Student: The target is a DUF3791 domain-containing protein from Bacteroidales: METAVQQFIIFCLESYKTSKGISGAEAWKDFEQFDVIPYLTEGFEVLHTQGQEYIIADINDYIHHKQQIK

The starting nanobody, numbered sequentially along its chain, is: QVQLVESGGGLVQAGGSLRLACIASGRTSGIYATAWFRQAPGKEREFVAAIKRVSGITYYGESVKGRFTISRDNAKNTVYLQMNRLKPEDTAVYFCAAADRFGPNQDDESNYDFWGQGTQVTVSS

Folding the sequences together gives this model.
Amino acid sequence: METAVQQFIIFCLESYKTSKGISGAEAWKDFEQFDVIPYLTEGFEVLHTQGQEYIIADINDYIHHKQQIK
Amino acid sequence: QVQLVESGGGLVQAGGSLRLACIASGRTSGIYATAWFRQAPGKEREFVAAIKRVSGITYYGESVKGRFTISRDNAKNTVYLQMNRLKPEDTAVYFCAAADRFGPNQDDESNYDFWGQGTQVTVSS
Repeated sequence: METAVQQFIIFCLESYKTSKGISGAEAWKDFEQFDVIPYLTEGFEVLHTQGQEYIIADINDYIHHKQQIK
Repeated sequence: QVQLVESGGGLVQAGGSLRLACIASGRTSGIYATAWFRQAPGKEREFVAAIKRVSGITYYGESVKGRFTISRDNAKNTVYLQMNRLKPEDTAVYFCAAADRFGPNQDDESNYDFWGQGTQVTVSS
């Protein structure tokens, strides 16, 4: 059985993949490169209650922020 | 289900500094973002700054960028607004607001469902 956090991360990855129209490998590379897994884990309590469109937008915003602080 | 209380307002001379605090109570773990807005007499409410609770990402209105700093202390459920180099045009009632979900524009007051009562900041010349 998966934990609720693991299930949430999988949902976020699949939602992100579908929204971008990219492969699973490409979506995973983005999540790895920008440390999205730790972010989703730390933010689980507030993020897992959000609708799919909001989660995708939040992840994109987070990635954009990480790109700006190189 | 979230209550917000502002503090730290007052009268200050131009060029001075003030630090506002917004203390949250209730279901604070559901807060996604906290923002400050301000409203001067006869004007529409203006976005000042916002901070995301978990990531700490900050956003600023153009009129305050470089002078104001928003920060948070999640252990105390408190968000701060440090206001430096204050000008008479900063005179307003400052409102703390909280959102329990992502909104597309952090400066859009319709994204925030929970509001404090406001604290007066008056900057004399």

All structures and binding effects here are computed predictions, not measurements.

How should Y32V/S55I rank against the starting design?

Tutor: Below it, by prediction. The binder's Y32, in CDR1, packs against target L47 and D58 and hydrogen-bonds to D58, while its S55, in CDR2, rests on target Y39 and Y62. Valine cannot supply that bond and isoleucine needs more room, but the variant has no reliable pose to show which matters.

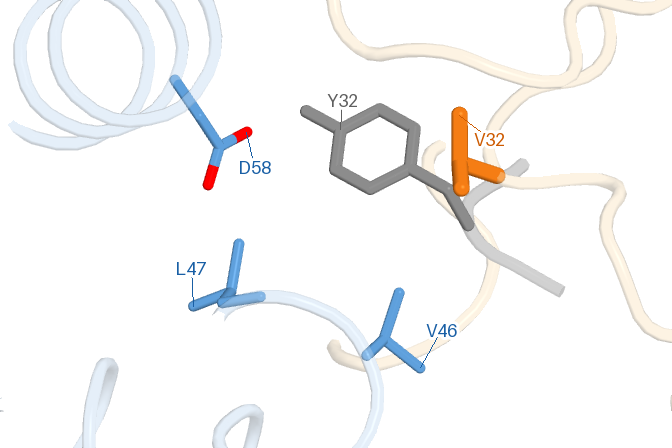
Y32V near target V46, L47 and D58, with the old side chain gray, the new one orange and target residues blue. In every panel, a dashed line is a polar contact in that particular model; the discussion ignores those that don't recur across predictions.

Student: Does D100N reduce affinity?

Tutor: No, predicted affinity seems steady. This CDR3 position loses its charge and its backbone hydrogen bond to target Q50, now only grazing target V46 and Q50. Binder S29 gains a hydrogen bond to target E45, perhaps compensating. The starting design remains the parent.

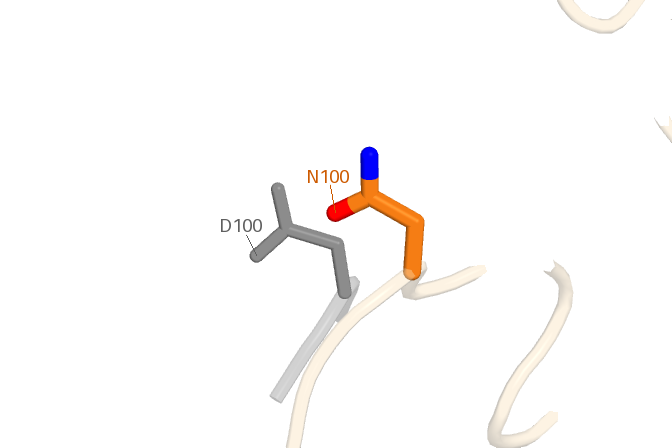
D100N, with no target residue close enough to be drawn.

Student: Does S55T make a better or a worse binder?

Tutor: A worse one, the predictions say, with no dependable pose. Threonine keeps the hydroxyl and adds only a methyl, so the fit against target Y39 and Y62 may be tight.

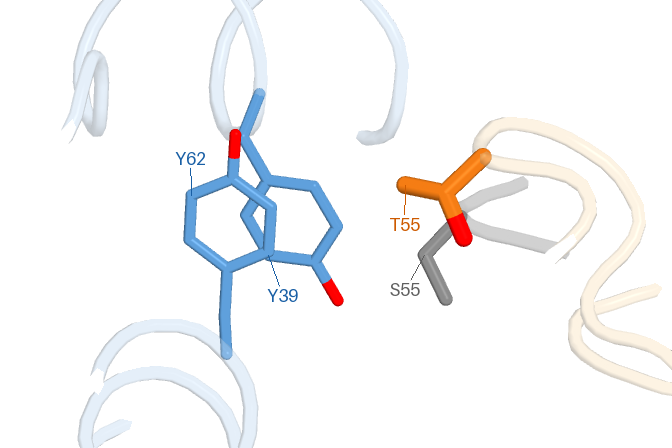
S55T beside target Y39 and Y62.

Student: Where does G30I/F102L rank?

Tutor: Above the parent in predicted binding, so both substitutions carry forward. In CDR1, I30 only brushes target E45 and V46, much as glycine brushed V46. In CDR3, F102 lay against target A57, D58 and D61. Leucine keeps D58 and the backbone hydrogen bond to Q50, and packs against target L47, Q50, Y54 and I55. That greasier patch plausibly suits an aliphatic side chain, although the substitutions are not separated. A few CDR2 contacts disappear, including binder Y59's hydrogen bond to target D61.

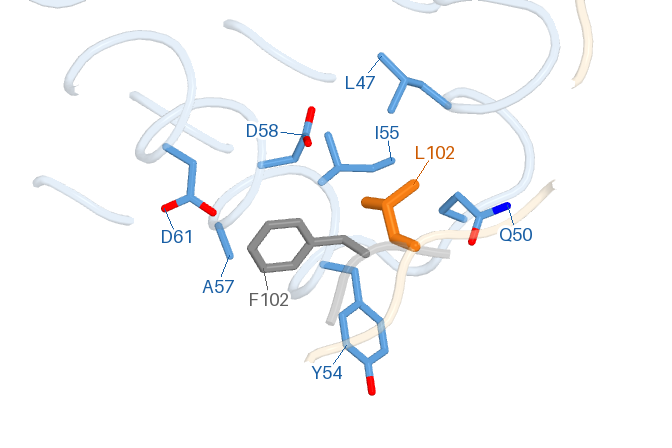
F102L among target L47, Q50, Y54, I55, A57, D58 and D61.

Student: Does K52R/D100N weaken binding?

Tutor: No, computed affinity seems to increase, and this becomes the parent. In CDR2, R52 keeps lysine's salt bridges to target D58 and D61 and adds packing on D61, which binder I57 now touches too. N100 restores the backbone hydrogen bond to target Q50, which had slipped in the parent. Arginine's broad charged group suits paired carboxylates, but either substitution could contribute.

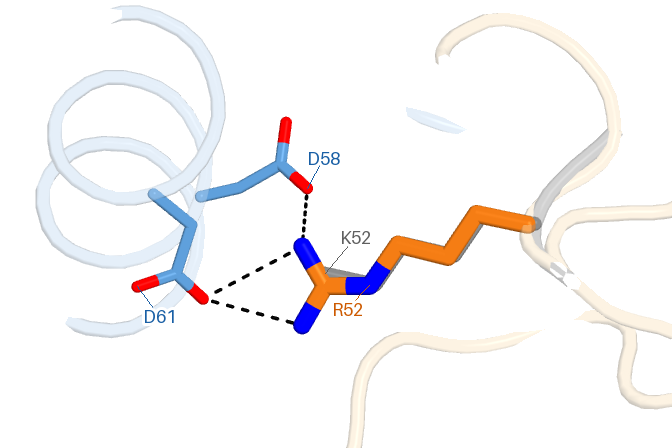
K52R facing target D58 and D61.

Student: Is R52Y/V54Q a better or a worse binder?

Tutor: Much worse, by prediction, with no trustworthy pose. Tyrosine cannot form R52's salt bridges to target D58 and D61, and glutamine puts a longer, polar side chain where CDR2's V54 packs against target Y39 and E42. Either could be costly.

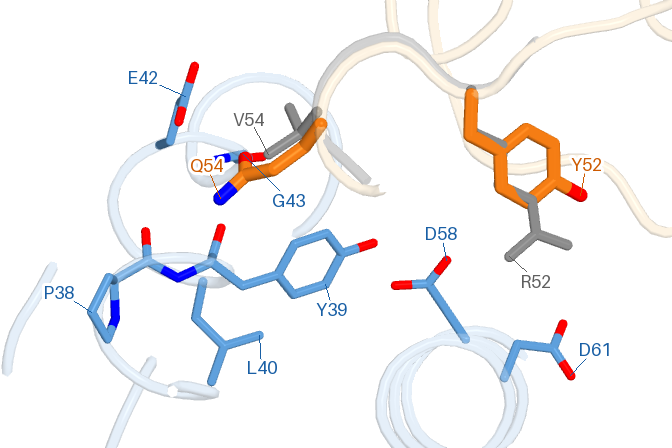
R52Y/V54Q laid onto the parent's pose, near target Y39, E42, D58 and D61.

Student: How does S29Y/Y32V compare with the parent?

Tutor: It is predicted to rank far below, without a settled pose. A bulky ring replaces CDR1's S29 against target E45, while valine gives up Y32's hydrogen bond to target D58 and much of its reach across V46 and L47. Both variants containing Y32V fall, which suggests the tyrosine matters, though neither isolates it.

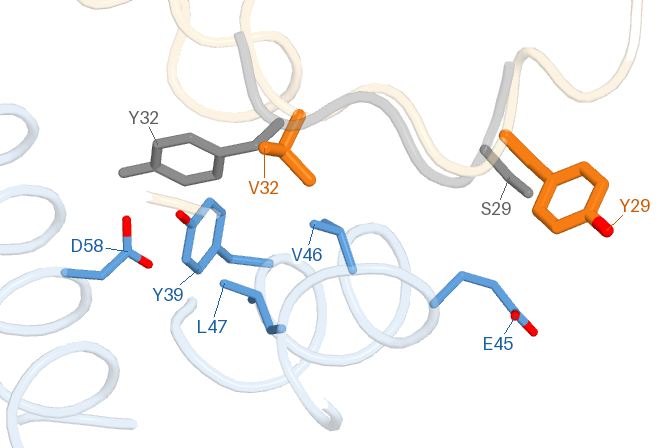
S29Y/Y32V laid onto the parent's pose, near target E45, V46, L47 and D58.

Student: Does Y32K/R101K lower affinity?

Tutor: Yes, modelled affinity drops sharply, and no reliable pose emerges. Lysine might seem a good partner for target D58, but it lacks Y32's flat surface for covering V46 and L47. CDR3's R101 only skims target V46 and Q50, and lysine keeps its charge, yet that substitution cannot be cleared.

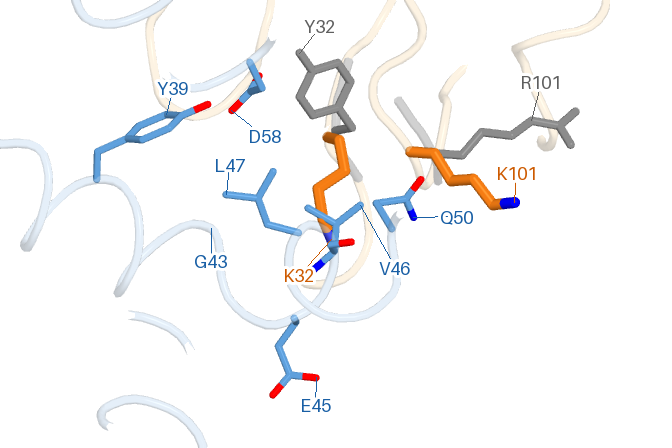
Y32K/R101K laid onto the parent's pose, near target V46, L47, Q50 and D58.

Student: Is the binder better or worse with I31V/S55E?

Tutor: Far worse in the predictions, with its placement uncertain. I31V trims a CDR1 residue that hardly meets target V46. S55E brings length and negative charge to the contact with target Y62, on an already acidic face. I suspect S55E more, given the threonine result.

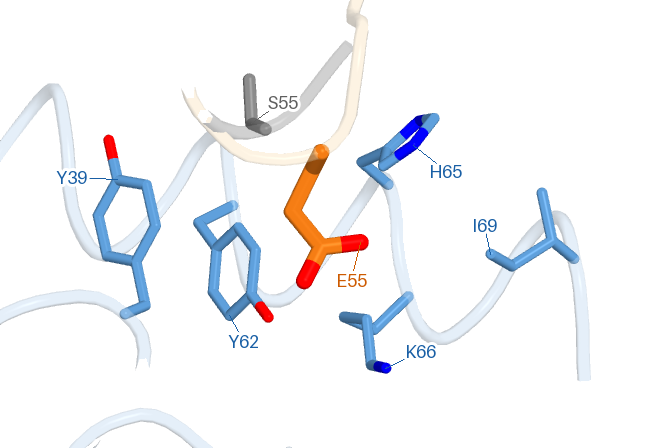
S55E laid onto the parent's pose, near target Y39, Y62 and H65.

Student: Where should P104L rank?

Tutor: Level with the parent in predicted binding, so it is not kept. CDR3's P104 just grazes target Y54, and leucine finds no lasting contact. Binder Y32 loses its packing on target L47, and binder I57 on target D61, at no evident cost. Position 104 looks peripheral.

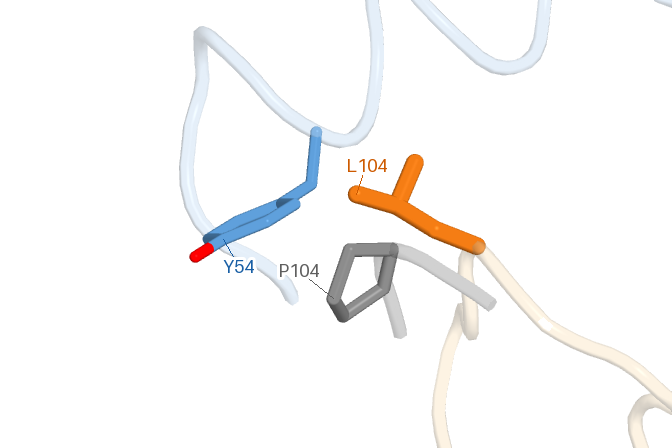
P104L near target Y54.

Student: Does S55F reduce affinity?

Tutor: Yes, predicted affinity falls steeply, and the pose becomes unreliable. A ring beside target Y39 and Y62 might promise aromatic stacking, but the result suggests too little room, or a need for serine to shape the loop.

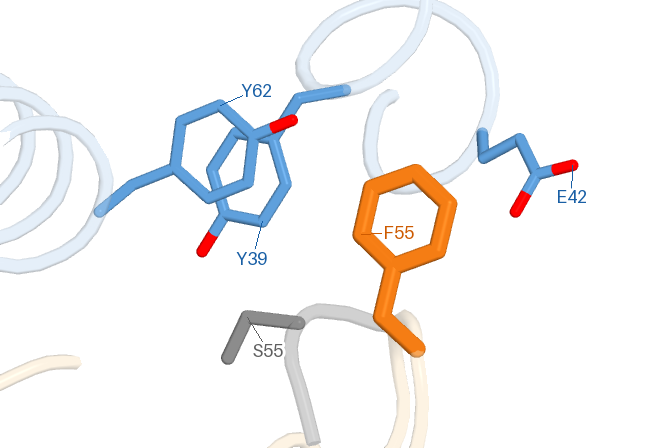
S55F near target Y39, E42 and Y62.

Student: Does S29D/Y32R make the binder better or worse?

Tutor: Much worse, as modelled, with no convincing pose. Aspartate sets a negative charge beside target E45, where repulsion is likely. Arginine could pair with target D58, but probably covers V46 and L47 less well than tyrosine. Their effects cannot be separated.

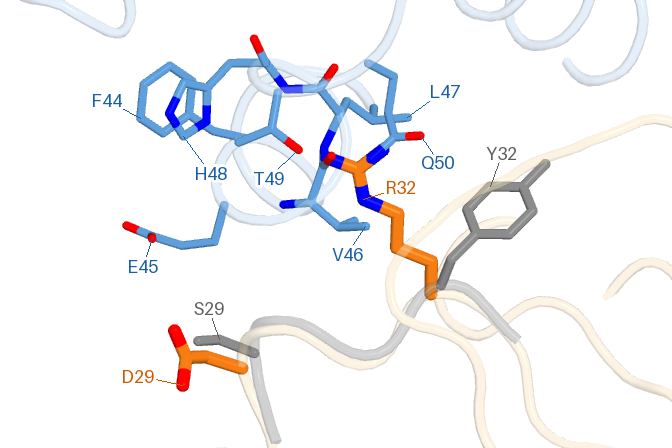
S29D/Y32R laid onto the parent's pose, near target E45, V46 and L47.

Student: How does N100Y rank?

Tutor: Below the parent, by prediction. The backbone hydrogen bond to target Q50 disappears, and the ring only brushes target V46 and Q50. Binder L102 also leaves target D58, though binder V54 and S55 regain contacts with target G43 and Y39. Aspartate lost that same bond without penalty, so the ring's bulk may be what unsettles CDR3.

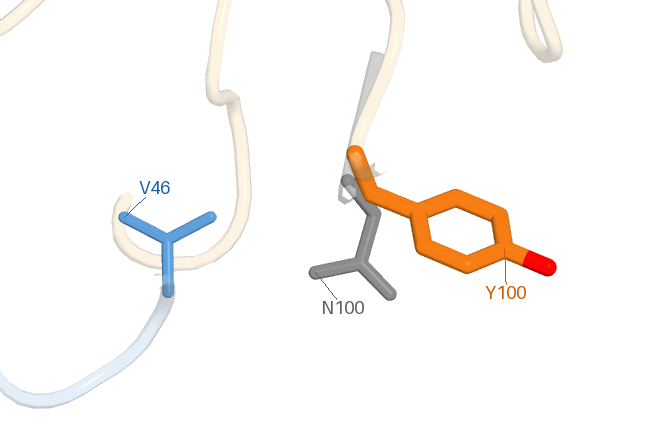
N100Y beside target V46.

Student: Does R101L/L102I cost affinity?

Tutor: Yes, computed affinity seems to decrease greatly. I102 keeps leucine's packing on target L47, Q50, Y54 and D58 and the backbone bond to Q50. L101 grazes target Q50, much as arginine did. These contacts do not explain the drop.

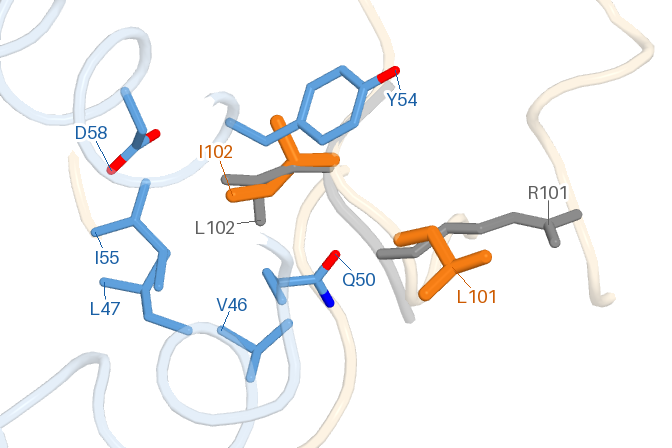
R101L/L102I near target V46, L47, Q50, Y54, I55 and D58.

Student: Is Y32L/R52K a better or a worse binder?

Tutor: A far worse one, the predictions indicate. L32 packs on target V46 and Q50 but loses L47 and D58, hydrogen bond included. Binder R27 and S29 also let go of target E45, losing a salt bridge and packing. K52 still bridges target D58 and D61, with less packing, and binder S55 and Y59 regain contacts with target Y39 and D61. Since lysine served in earlier parents, I suspect mainly the loosened CDR1.

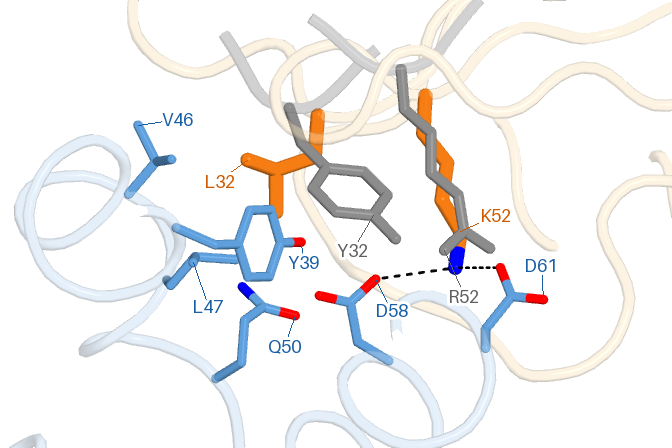
Y32L/R52K near target V46, L47, Q50, D58 and D61.

Student: How should S55Y be ranked?

Tutor: Far below the parent in predicted binding, with no secure pose. Restoring a hydroxyl does not rescue a ring at the contact with target Y62, which again points to size.

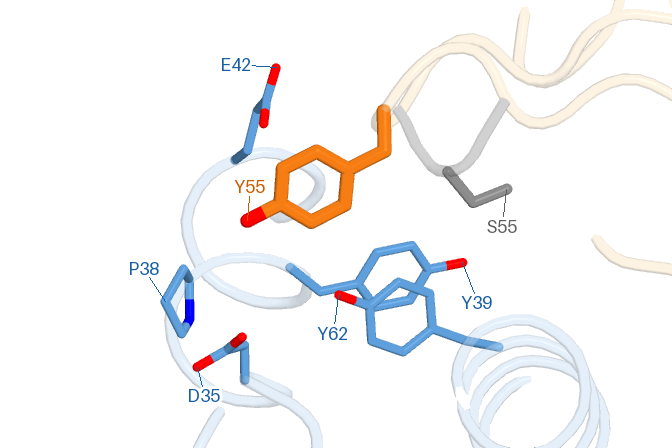
S55Y near target P38, Y39, E42 and Y62.

Student: Does S55Y/N100V reduce affinity?

Tutor: Yes, a large decrease is predicted, again without a dependable pose. Valine replaces the asparagine whose backbone bonds to target Q50, but S55Y alone is already so damaging that this says little about N100V.

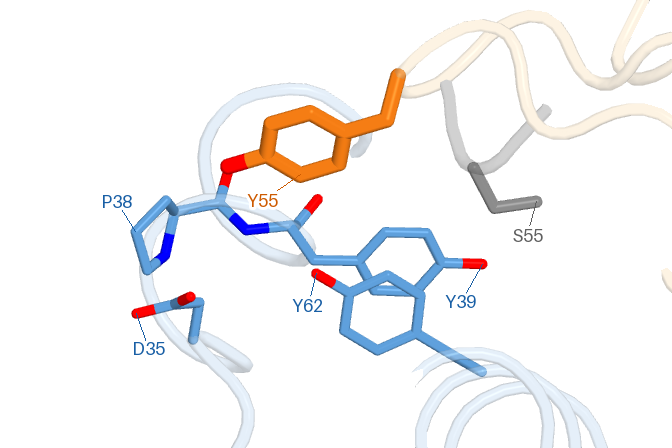
S55Y near target D35, P38, Y39 and Y62.

Student: Does L102I alone make a better or a worse binder?

Tutor: A far better one, by prediction, and it becomes the parent. Isoleucine keeps the backbone bond to target Q50 and the packing on L47, Q50, Y54 and D58, and adds target I55, which leucine no longer reaches in the outgoing parent. Branching nearer the backbone apparently fits this patch more closely. It also implicates R101L in the earlier drop: arginine may help through its charge near an acidic surface, or by supporting the loop.

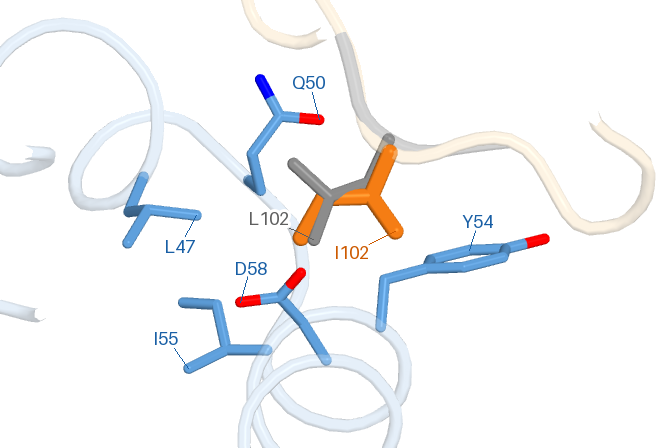
L102I against target L47, Q50, Y54, I55 and D58.

Student: Where does S29N/V54S rank?

Tutor: Far below the parent, as computed. N29 still packs on target E45, while S54 keeps target Y39 but loses E42. Binder S55 gains a backbone hydrogen bond to target H65, but binder N100 loses its bond to target Q50, and binder I102 its contact with target I55. The whole binder may shift slightly, though neither substitution is isolated.

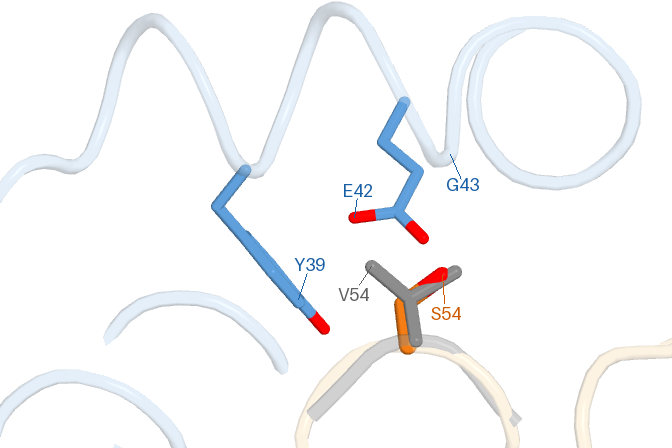
V54S near target Y39, E42 and G43.

Student: Which design is best overall?

Tutor: The one carrying G30I/K52R/D100N/F102I, predicted to bind far better than the start, with a confidently modelled interface: QVQLVESGGGLVQAGGSLRLACIASGRTSIIYATAWFRQAPGKEREFVAAIRRVSGITYYGESVKGRFTISRDNAKNTVYLQMNRLKPEDTAVYFCAAANRIGPNQDDESNYDFWGQGTQVTVSS

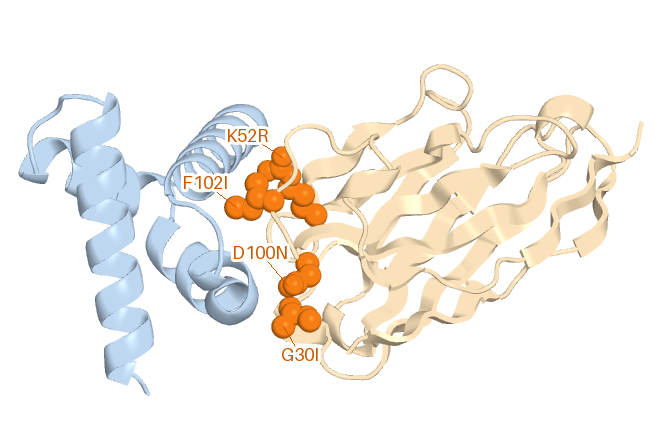
The final complex, with the target pale blue, the binder pale orange and side chains that differ from the start as orange spheres.

Student: What does this target want from a binder?

Tutor: The predictions favor a branched hydrophobic residue at binder position 102, isoleucine above all, packed against target L47, Y54 and I55 with its backbone bonded to Q50. They favor a positive charge at 52, probably arginine, for target D58 and D61, and tyrosine at 32 to cover target V46 and L47 while hydrogen-bonding to D58. Every variant replacing that tyrosine fares worse, though each carries a second substitution.

Around that core, they favor serine at 55 against target Y39 and Y62, a compact residue such as asparagine at 100, and arginine at 101. With less certainty, they favor keeping binder V54 against target Y39 and E42, and binder R27 and S29 against target E45. They disfavor anything larger at 55, tyrosine at 100 and leucine at 101, even where extra bulk or hydrophobicity seems to offer more contact.